The target is a bacterial acylphosphatase.

Target sequence: MPTRFEVSGLVQGVGYRYYVYRQAARLGVCGYVRNQPDGSVEVVAEGTPDALRELEDLLRRGPAHAQVIRVVRCPIEAVSVGADFRIEV

Starting minibinder: SGTVTLKSGKRKGIPYIDYKATNVTEENIDDIADALSDILKAFPETPITIFIYLDAKNKKVGEALEKKMKKAVKKMGNPKVVLKFKFKFQ

Co-folded model of the target and the binder:
Amino acid sequence: MPTRFEVSGLVQGVGYRYYVYRQAARLGVCGYVRNQPDGSVEVVAEGTPDALRELEDLLRRGPAHAQVIRVVRCPIEAVSVGADFRIEV
Amino acid sequence: SGTVTLKSGKRKGIPYIDYKATNVTEENIDDIADALSDILKAFPETPITIFIYLDAKNKKVGEALEKKMKKAVKKMGNPKVVLKFKFKFQ
């Protein structure tokens, strides 16, 4: 049931991971956010359908200094995301 | 890989964050310090205390990360940011 999002644009070094963490925590979403070597941000999230829909909208917006170009929903193999939301480093 | 988990709150109107970094190694200290910089961008002029809990491979790695985090706070330029470090070595 986890959903994976790949976020492209000017999204690293602009506070994006903390922005995602705050939104996920507020929405009761579990999973993680991670900077990827290609400059994108990966978000893996599990929650109610409404929470995930709202999270996706927030990912497209981003924090004030980000320039989000694309948010792509990607297939993911079934994995356990645990009971919290964290930053993977 | 390592992880960063956060817990936030307020004390007499002043925000605080518990910043817990686990599996800290030579390979991830830069990204861990960058994750702190992401947080600092949300508090450009606001008082905040950040309690840093580091579960590091060894003392040398933990001290290297501490130095990077202090540099990140100094570079950001908010004099009202307070870092308080607690170490755990494996």

All structures and outcomes were computed rather than measured, with each effect judged by comparing predicted interfaces.

## Step 1: T3Y and D31V

Binder T3, on the first strand, rested against target R86, while binder D31, on the first helix, formed a salt bridge with target R17 and touched target V89. With T3Y and D31V the design ranked lower. Y3 added contact with target E88, but V31 gave up the salt bridge. Binder D34 took over that pairing, and binder D38 lost its hydrogen bond to target G15, a rearrangement that may explain the cost.

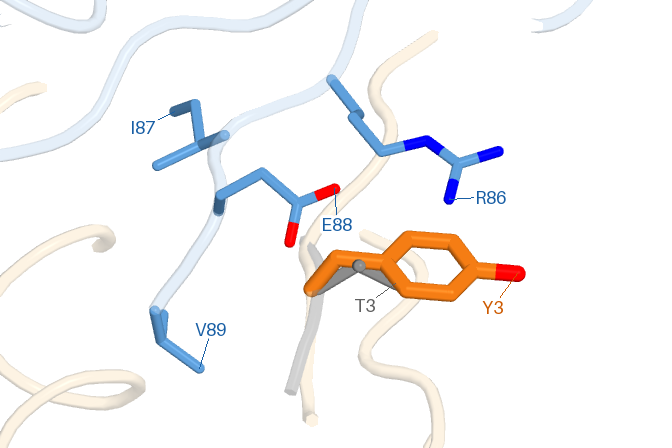
T3Y beside target R86, I87, E88 and V89, with the old side chain gray, the new one orange and target residues blue. In every panel, a dashed line is a polar contact in that particular model; only those that persist from model to model count as bonds in the text.

## Step 2: N28D

Binder N28, in a loop, only grazed target V89. N28D was predicted to be strongly deleterious, although D28 packed against that valine. Since V89 ends the target chain, repulsion from its terminal carboxylate is one possible cause.

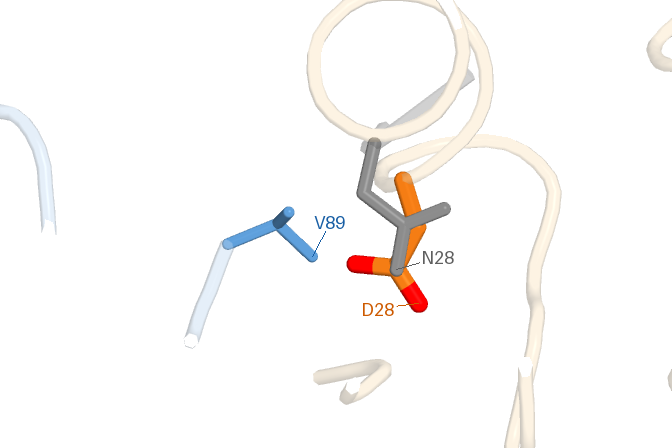
N28D beside target V89.

## Step 3: A35N and I39F

In the binder's first helix, A35 lightly touched target R17 and I87, and I39 leaned on target Y18. Together, A35N and I39F were expected to hurt. Both new side chains packed against the same partners, but binder D38 lost its hydrogen bond to target G15 and binder K41 left target V14. The helix may have been nudged off that loop.

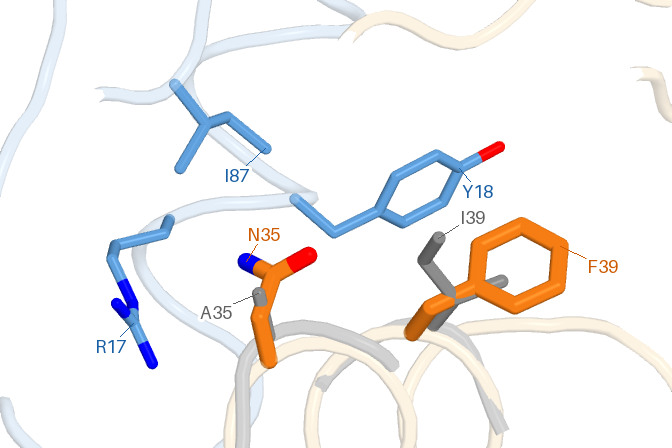
A35N and I39F with target R17, Y18 and I87.

## Step 4: G2K

Binder G2 shared a backbone hydrogen bond with target V89. The G2K design ranked far lower. That bond disappeared and K2 merely brushed target E88 and V89, suggesting that the end of the strand pairing had loosened.

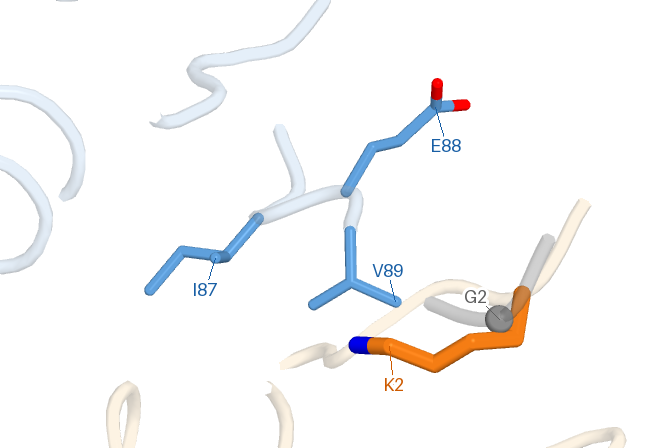
G2K near target I87, E88 and V89.

## Step 5: K7Q

On the binder's first strand, K7 made glancing contact with target Y21. K7Q was predicted to be neutral and was not kept. Q7 was just as peripheral, so the positive charge probably contributed little.

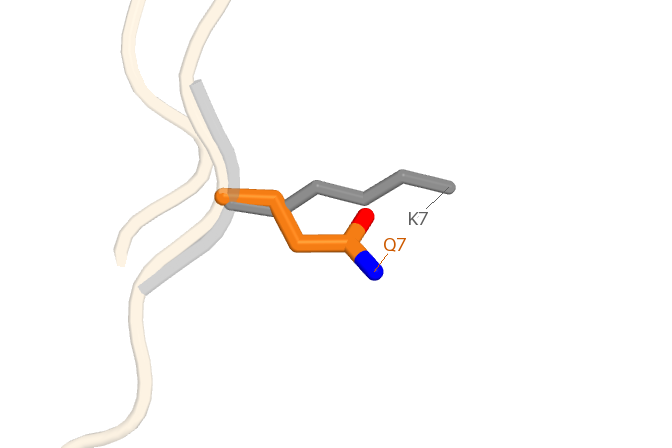
K7Q, with no target residue close enough to draw.

## Step 6: T5D and L6R

Binder T5 skimmed target D84 and R86, while L6 lay against target Y18 and Y21 and hydrogen-bonded to the latter through its backbone. Combining T5D with L6R was expected to hurt badly. The binder could no longer be placed with confidence. A charge in place of leucine against two aromatic rings is a plausible cause, though T5D may have contributed.

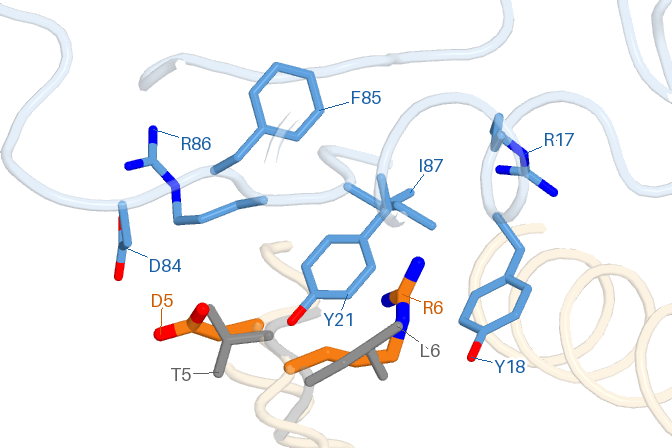
L6R and T5D amid target residues including Y18, Y21, D84 and R86.

## Step 7: S1Y and L6G

S1Y replaced the binder's first residue, which hardly reached target E88 and V89, and L6G removed the side chain lying on target Y18 and Y21. This pair ranked far lower, and no reliable binding arrangement emerged. Loss of leucine packing would fit both this step and step 6, but neither isolated it.

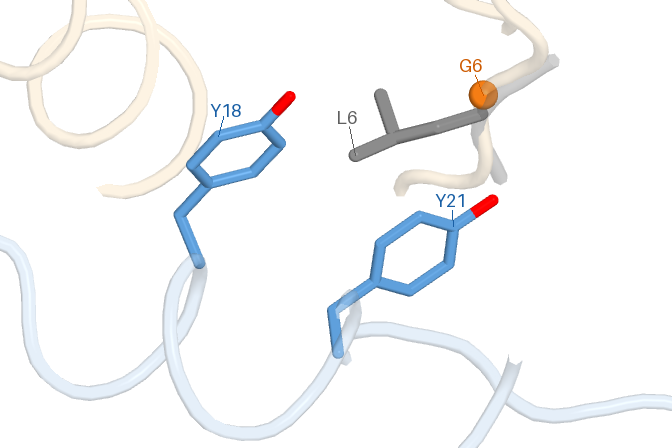
L6G beside target Y18 and Y21.

## Step 8: S8E

Binder S8, further along the first strand, had no consistent contact with the target. S8E was predicted to be beneficial, and this became the best design so far. E8 packed against target Y18 and hydrogen-bonded to it, probably because the longer side chain spanned a gap that serine could not.

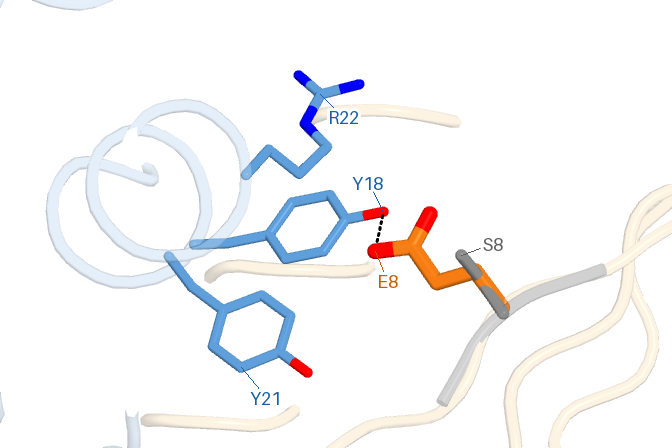
S8E with target Y18, Y21 and R22.

## Step 9: F43M and I48L

Binder F43, in a loop, rested on target Y18, whereas I48, on the third strand, made no lasting target contact. Adding F43M and I48L to the S8E design left its rank about the same, and neither was kept. M43 still packed on the tyrosine. Binder I17 lost contact with that ring while K41 gained a hydrogen bond to the backbone of target G13, perhaps an even trade.

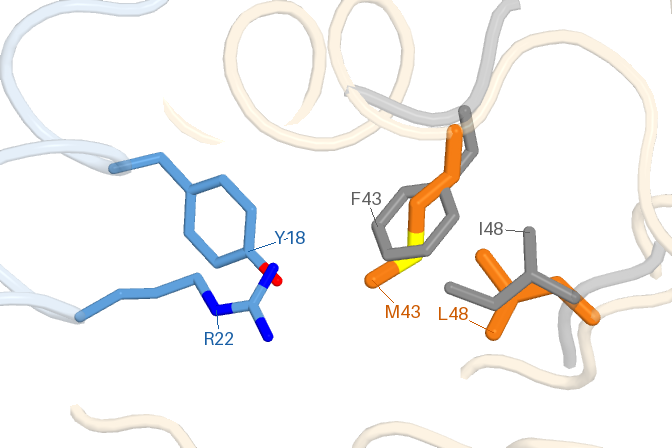
F43M and I48L with target Y18 and R22.

## Step 10: N23G

The binder's loop residue N23 had no regular partner on the target. N23G came out neutral in the prediction and was set aside. Glycine found no partner either, consistent with a position outside the interface.

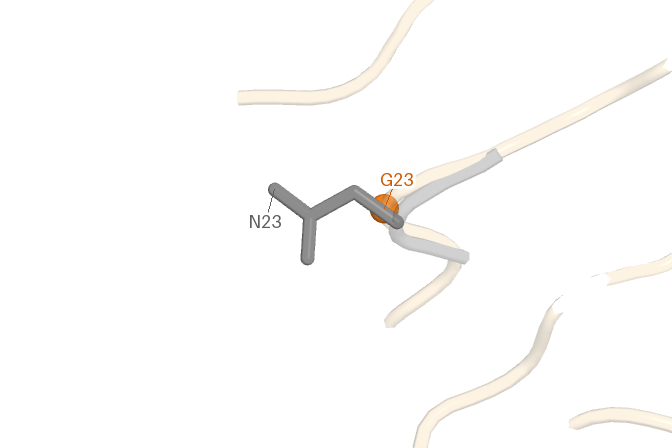
N23G, with no target residue near enough to show.

## Step 11: G2D and K7R

G2D changed the binder glycine paired with target V89, and K7R the lysine grazing target Y21. The result ranked far below the best design so far. R7 stayed peripheral and D2 kept the backbone bond, but D2 now packed on target V89 while binder V4 and I32 lost it. Binder D31 also lost its salt bridge to target R17. As with G2K, a side chain here may have crowded the target's terminus.

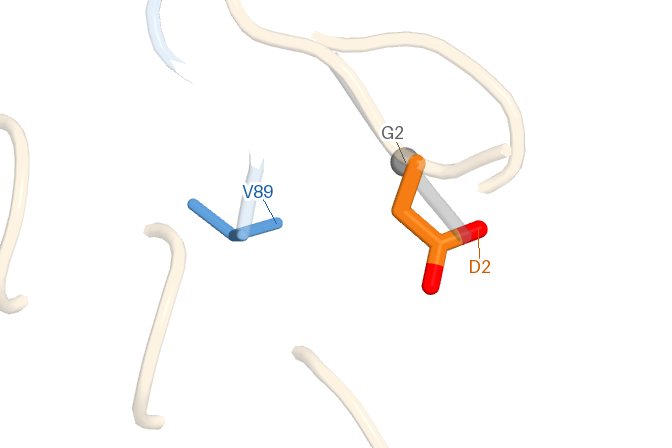
G2D beside target V89.

## Step 12: V4Y and D38G

Binder V4 paired its backbone with target I87 and packed on target V89, while binder D38 bonded to the backbone of target G15 and formed a salt bridge with target R17. V4Y with D38G was predicted to be highly deleterious, leaving the binder's placement uncertain. Crowding by tyrosine, loss of the aspartate anchor or a helix weakened by glycine could each be responsible.

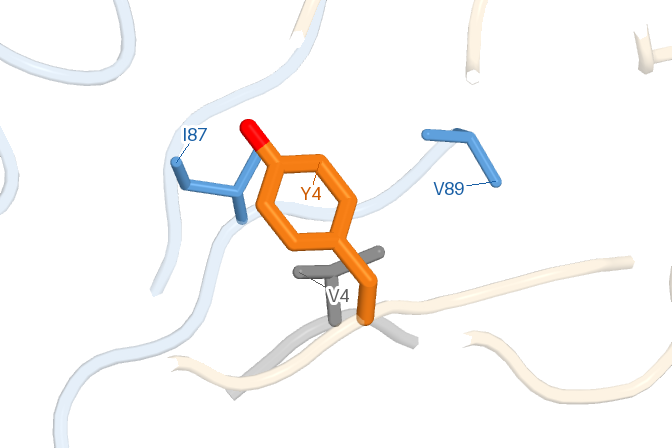
V4Y with target I87 and V89.

## Step 13: A35I and F43Y

Binder A35 sat just within reach of target R17 and I87, and F43 lay on target Y18. A35I and F43Y were expected to make little difference and were not carried forward. I35 packed against both its neighbors and Y43 added a hydrogen bond to target Y18. Losses elsewhere, including binder V4 against target V89, may have offset the gains.

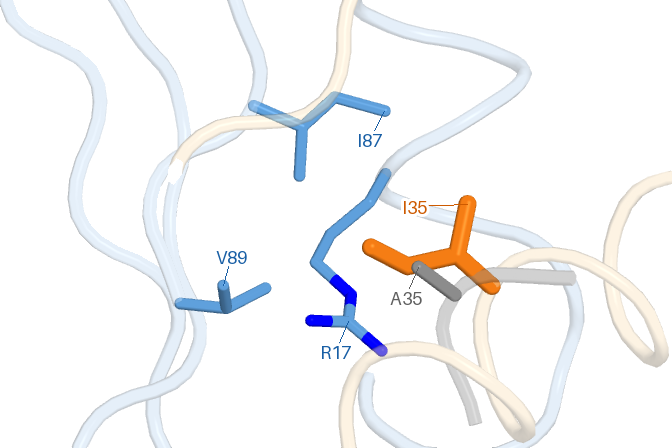
A35I among target R17, I87 and V89.

## Step 14: D34P

Binder D34 made only slight contact with target R17, and D34P put proline in its place. The design ranked far lower, with no dependable model of the complex. Proline lacks the amide hydrogen needed for helical bonding, so it probably distorted the helix carrying binder D31 and D38.

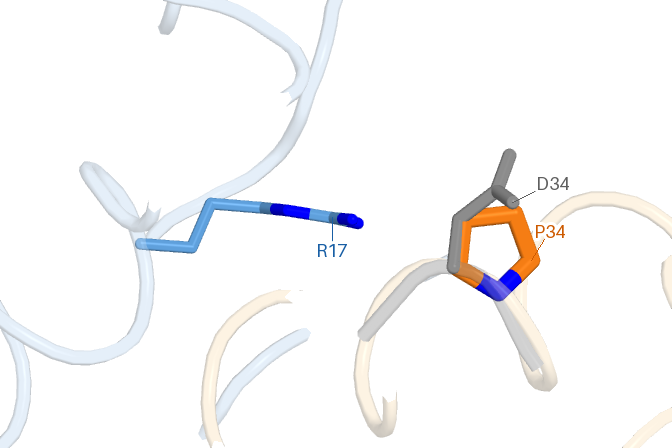
D34P beside target R17.

## Step 15: N28W and D34Y

N28W and D34Y placed aromatic rings where the binder had only brushed target V89 and R17, respectively. They were expected to hurt severely. No confident docking remained, so contacts could not explain the result, though excess bulk at either site is possible.

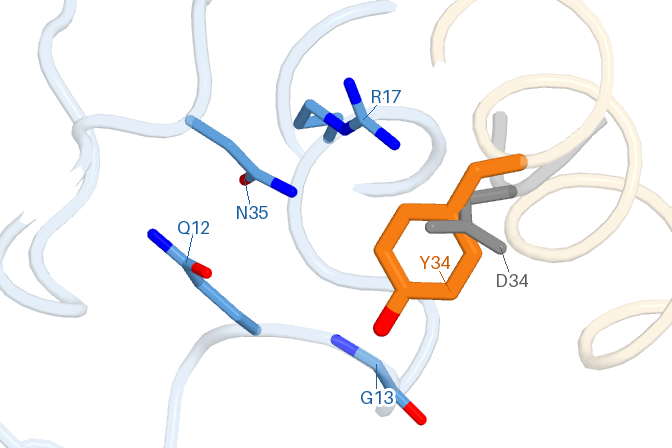
D34Y with target Q12, G13, R17 and N35.

## Step 16: E8D

E8D shortened the binder glutamate that both packed on and hydrogen-bonded to target Y18. It ranked lower. D8 retained the charge and the hydrogen bond but lost the packing, and binder V4 slipped off target V89. Glutamate's extra methylene therefore seemed to matter.

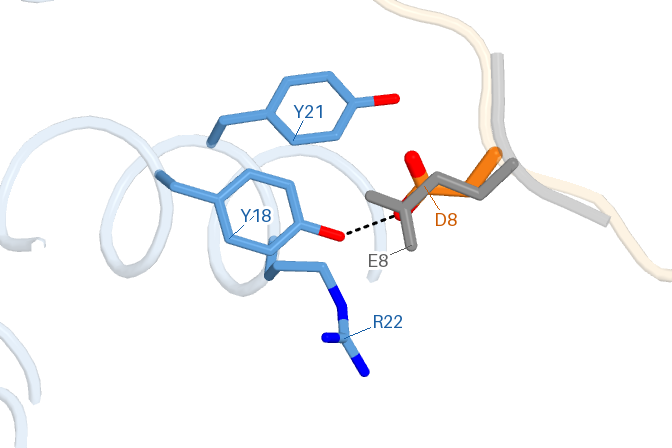
E8D with target Y18, Y21 and R22.

## Step 17: E8L and D38M

Binder E8 engaged target Y18, and D38 held target G15 and R17. Making both hydrophobic, with E8L and D38M, was predicted to be strongly deleterious. L8 scarcely reached the tyrosine, and M38 lay along target G13, V14 and G15 without the former hydrogen bond or salt bridge. Nonpolar contact apparently could not replace the polar interactions, though the mutations were not separated.

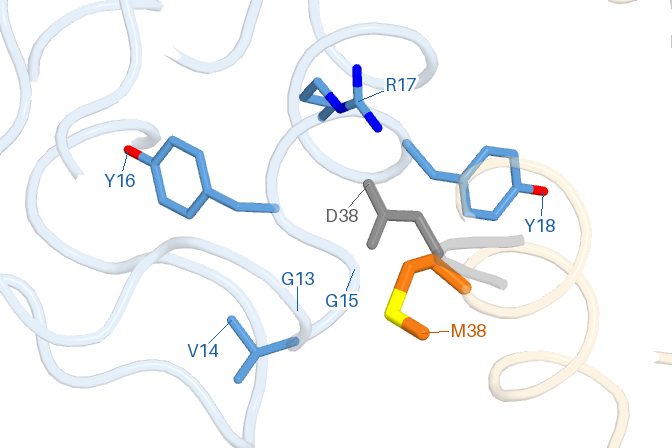
D38M alongside target G13 through Y18.

## Step 18: Y19F and D55E

Binder Y19 and D55, on the second and third strands, had no stable target contacts. With Y19F and D55E the design ranked higher and became the best design so far. Neither new residue engaged the target, and binder I17 lost contact with target Y18, so the contacts did not explain the gain.

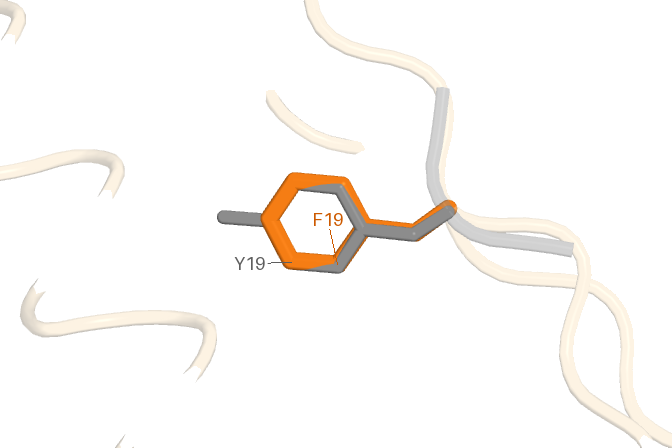
Y19F, with no target residue close enough to appear.

## What the predictions favor

The best design overall carried S8E, Y19F and D55E and ranked far higher than the start. In its confidently predicted interface, binder E8 also formed a salt bridge with target R22.

Final sequence: SGTVTLKEGKRKGIPYIDFKATNVTEENIDDIADALSDILKAFPETPITIFIYLEAKNKKVGEALEKKMKKAVKKMGNPKVVLKFKFKFQ

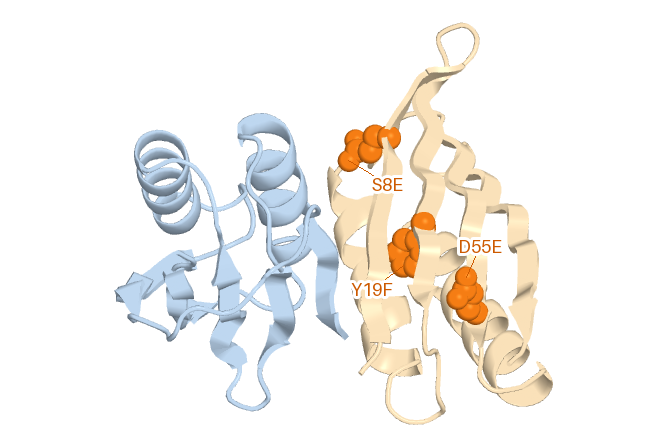
The final complex, with the target pale blue, the binder pale orange and side chains that differ from the start as orange spheres.

The predictions favor a binder strand whose backbone pairs with target V89 and I87, with glycine at position 2 and a compact hydrophobic residue such as valine at 4. Around target Y18 they favor nonpolar packing from binder L6, I39, A42 and F43, plus glutamate at 8, which outranked both serine and aspartate. Position 43 appeared to tolerate methionine or tyrosine. On the binder helix, they favor keeping acidic D31 and D38 against target R17, with D38 also bonding to the backbone of target G15.

They disfavor lysine at binder position 2, aspartate at 28 and proline at 34. Less certainly, because those mutations came in pairs, they also argue against aspartate at 2, large rings at 4, 28 or 34, and replacing L6, D31 or D38.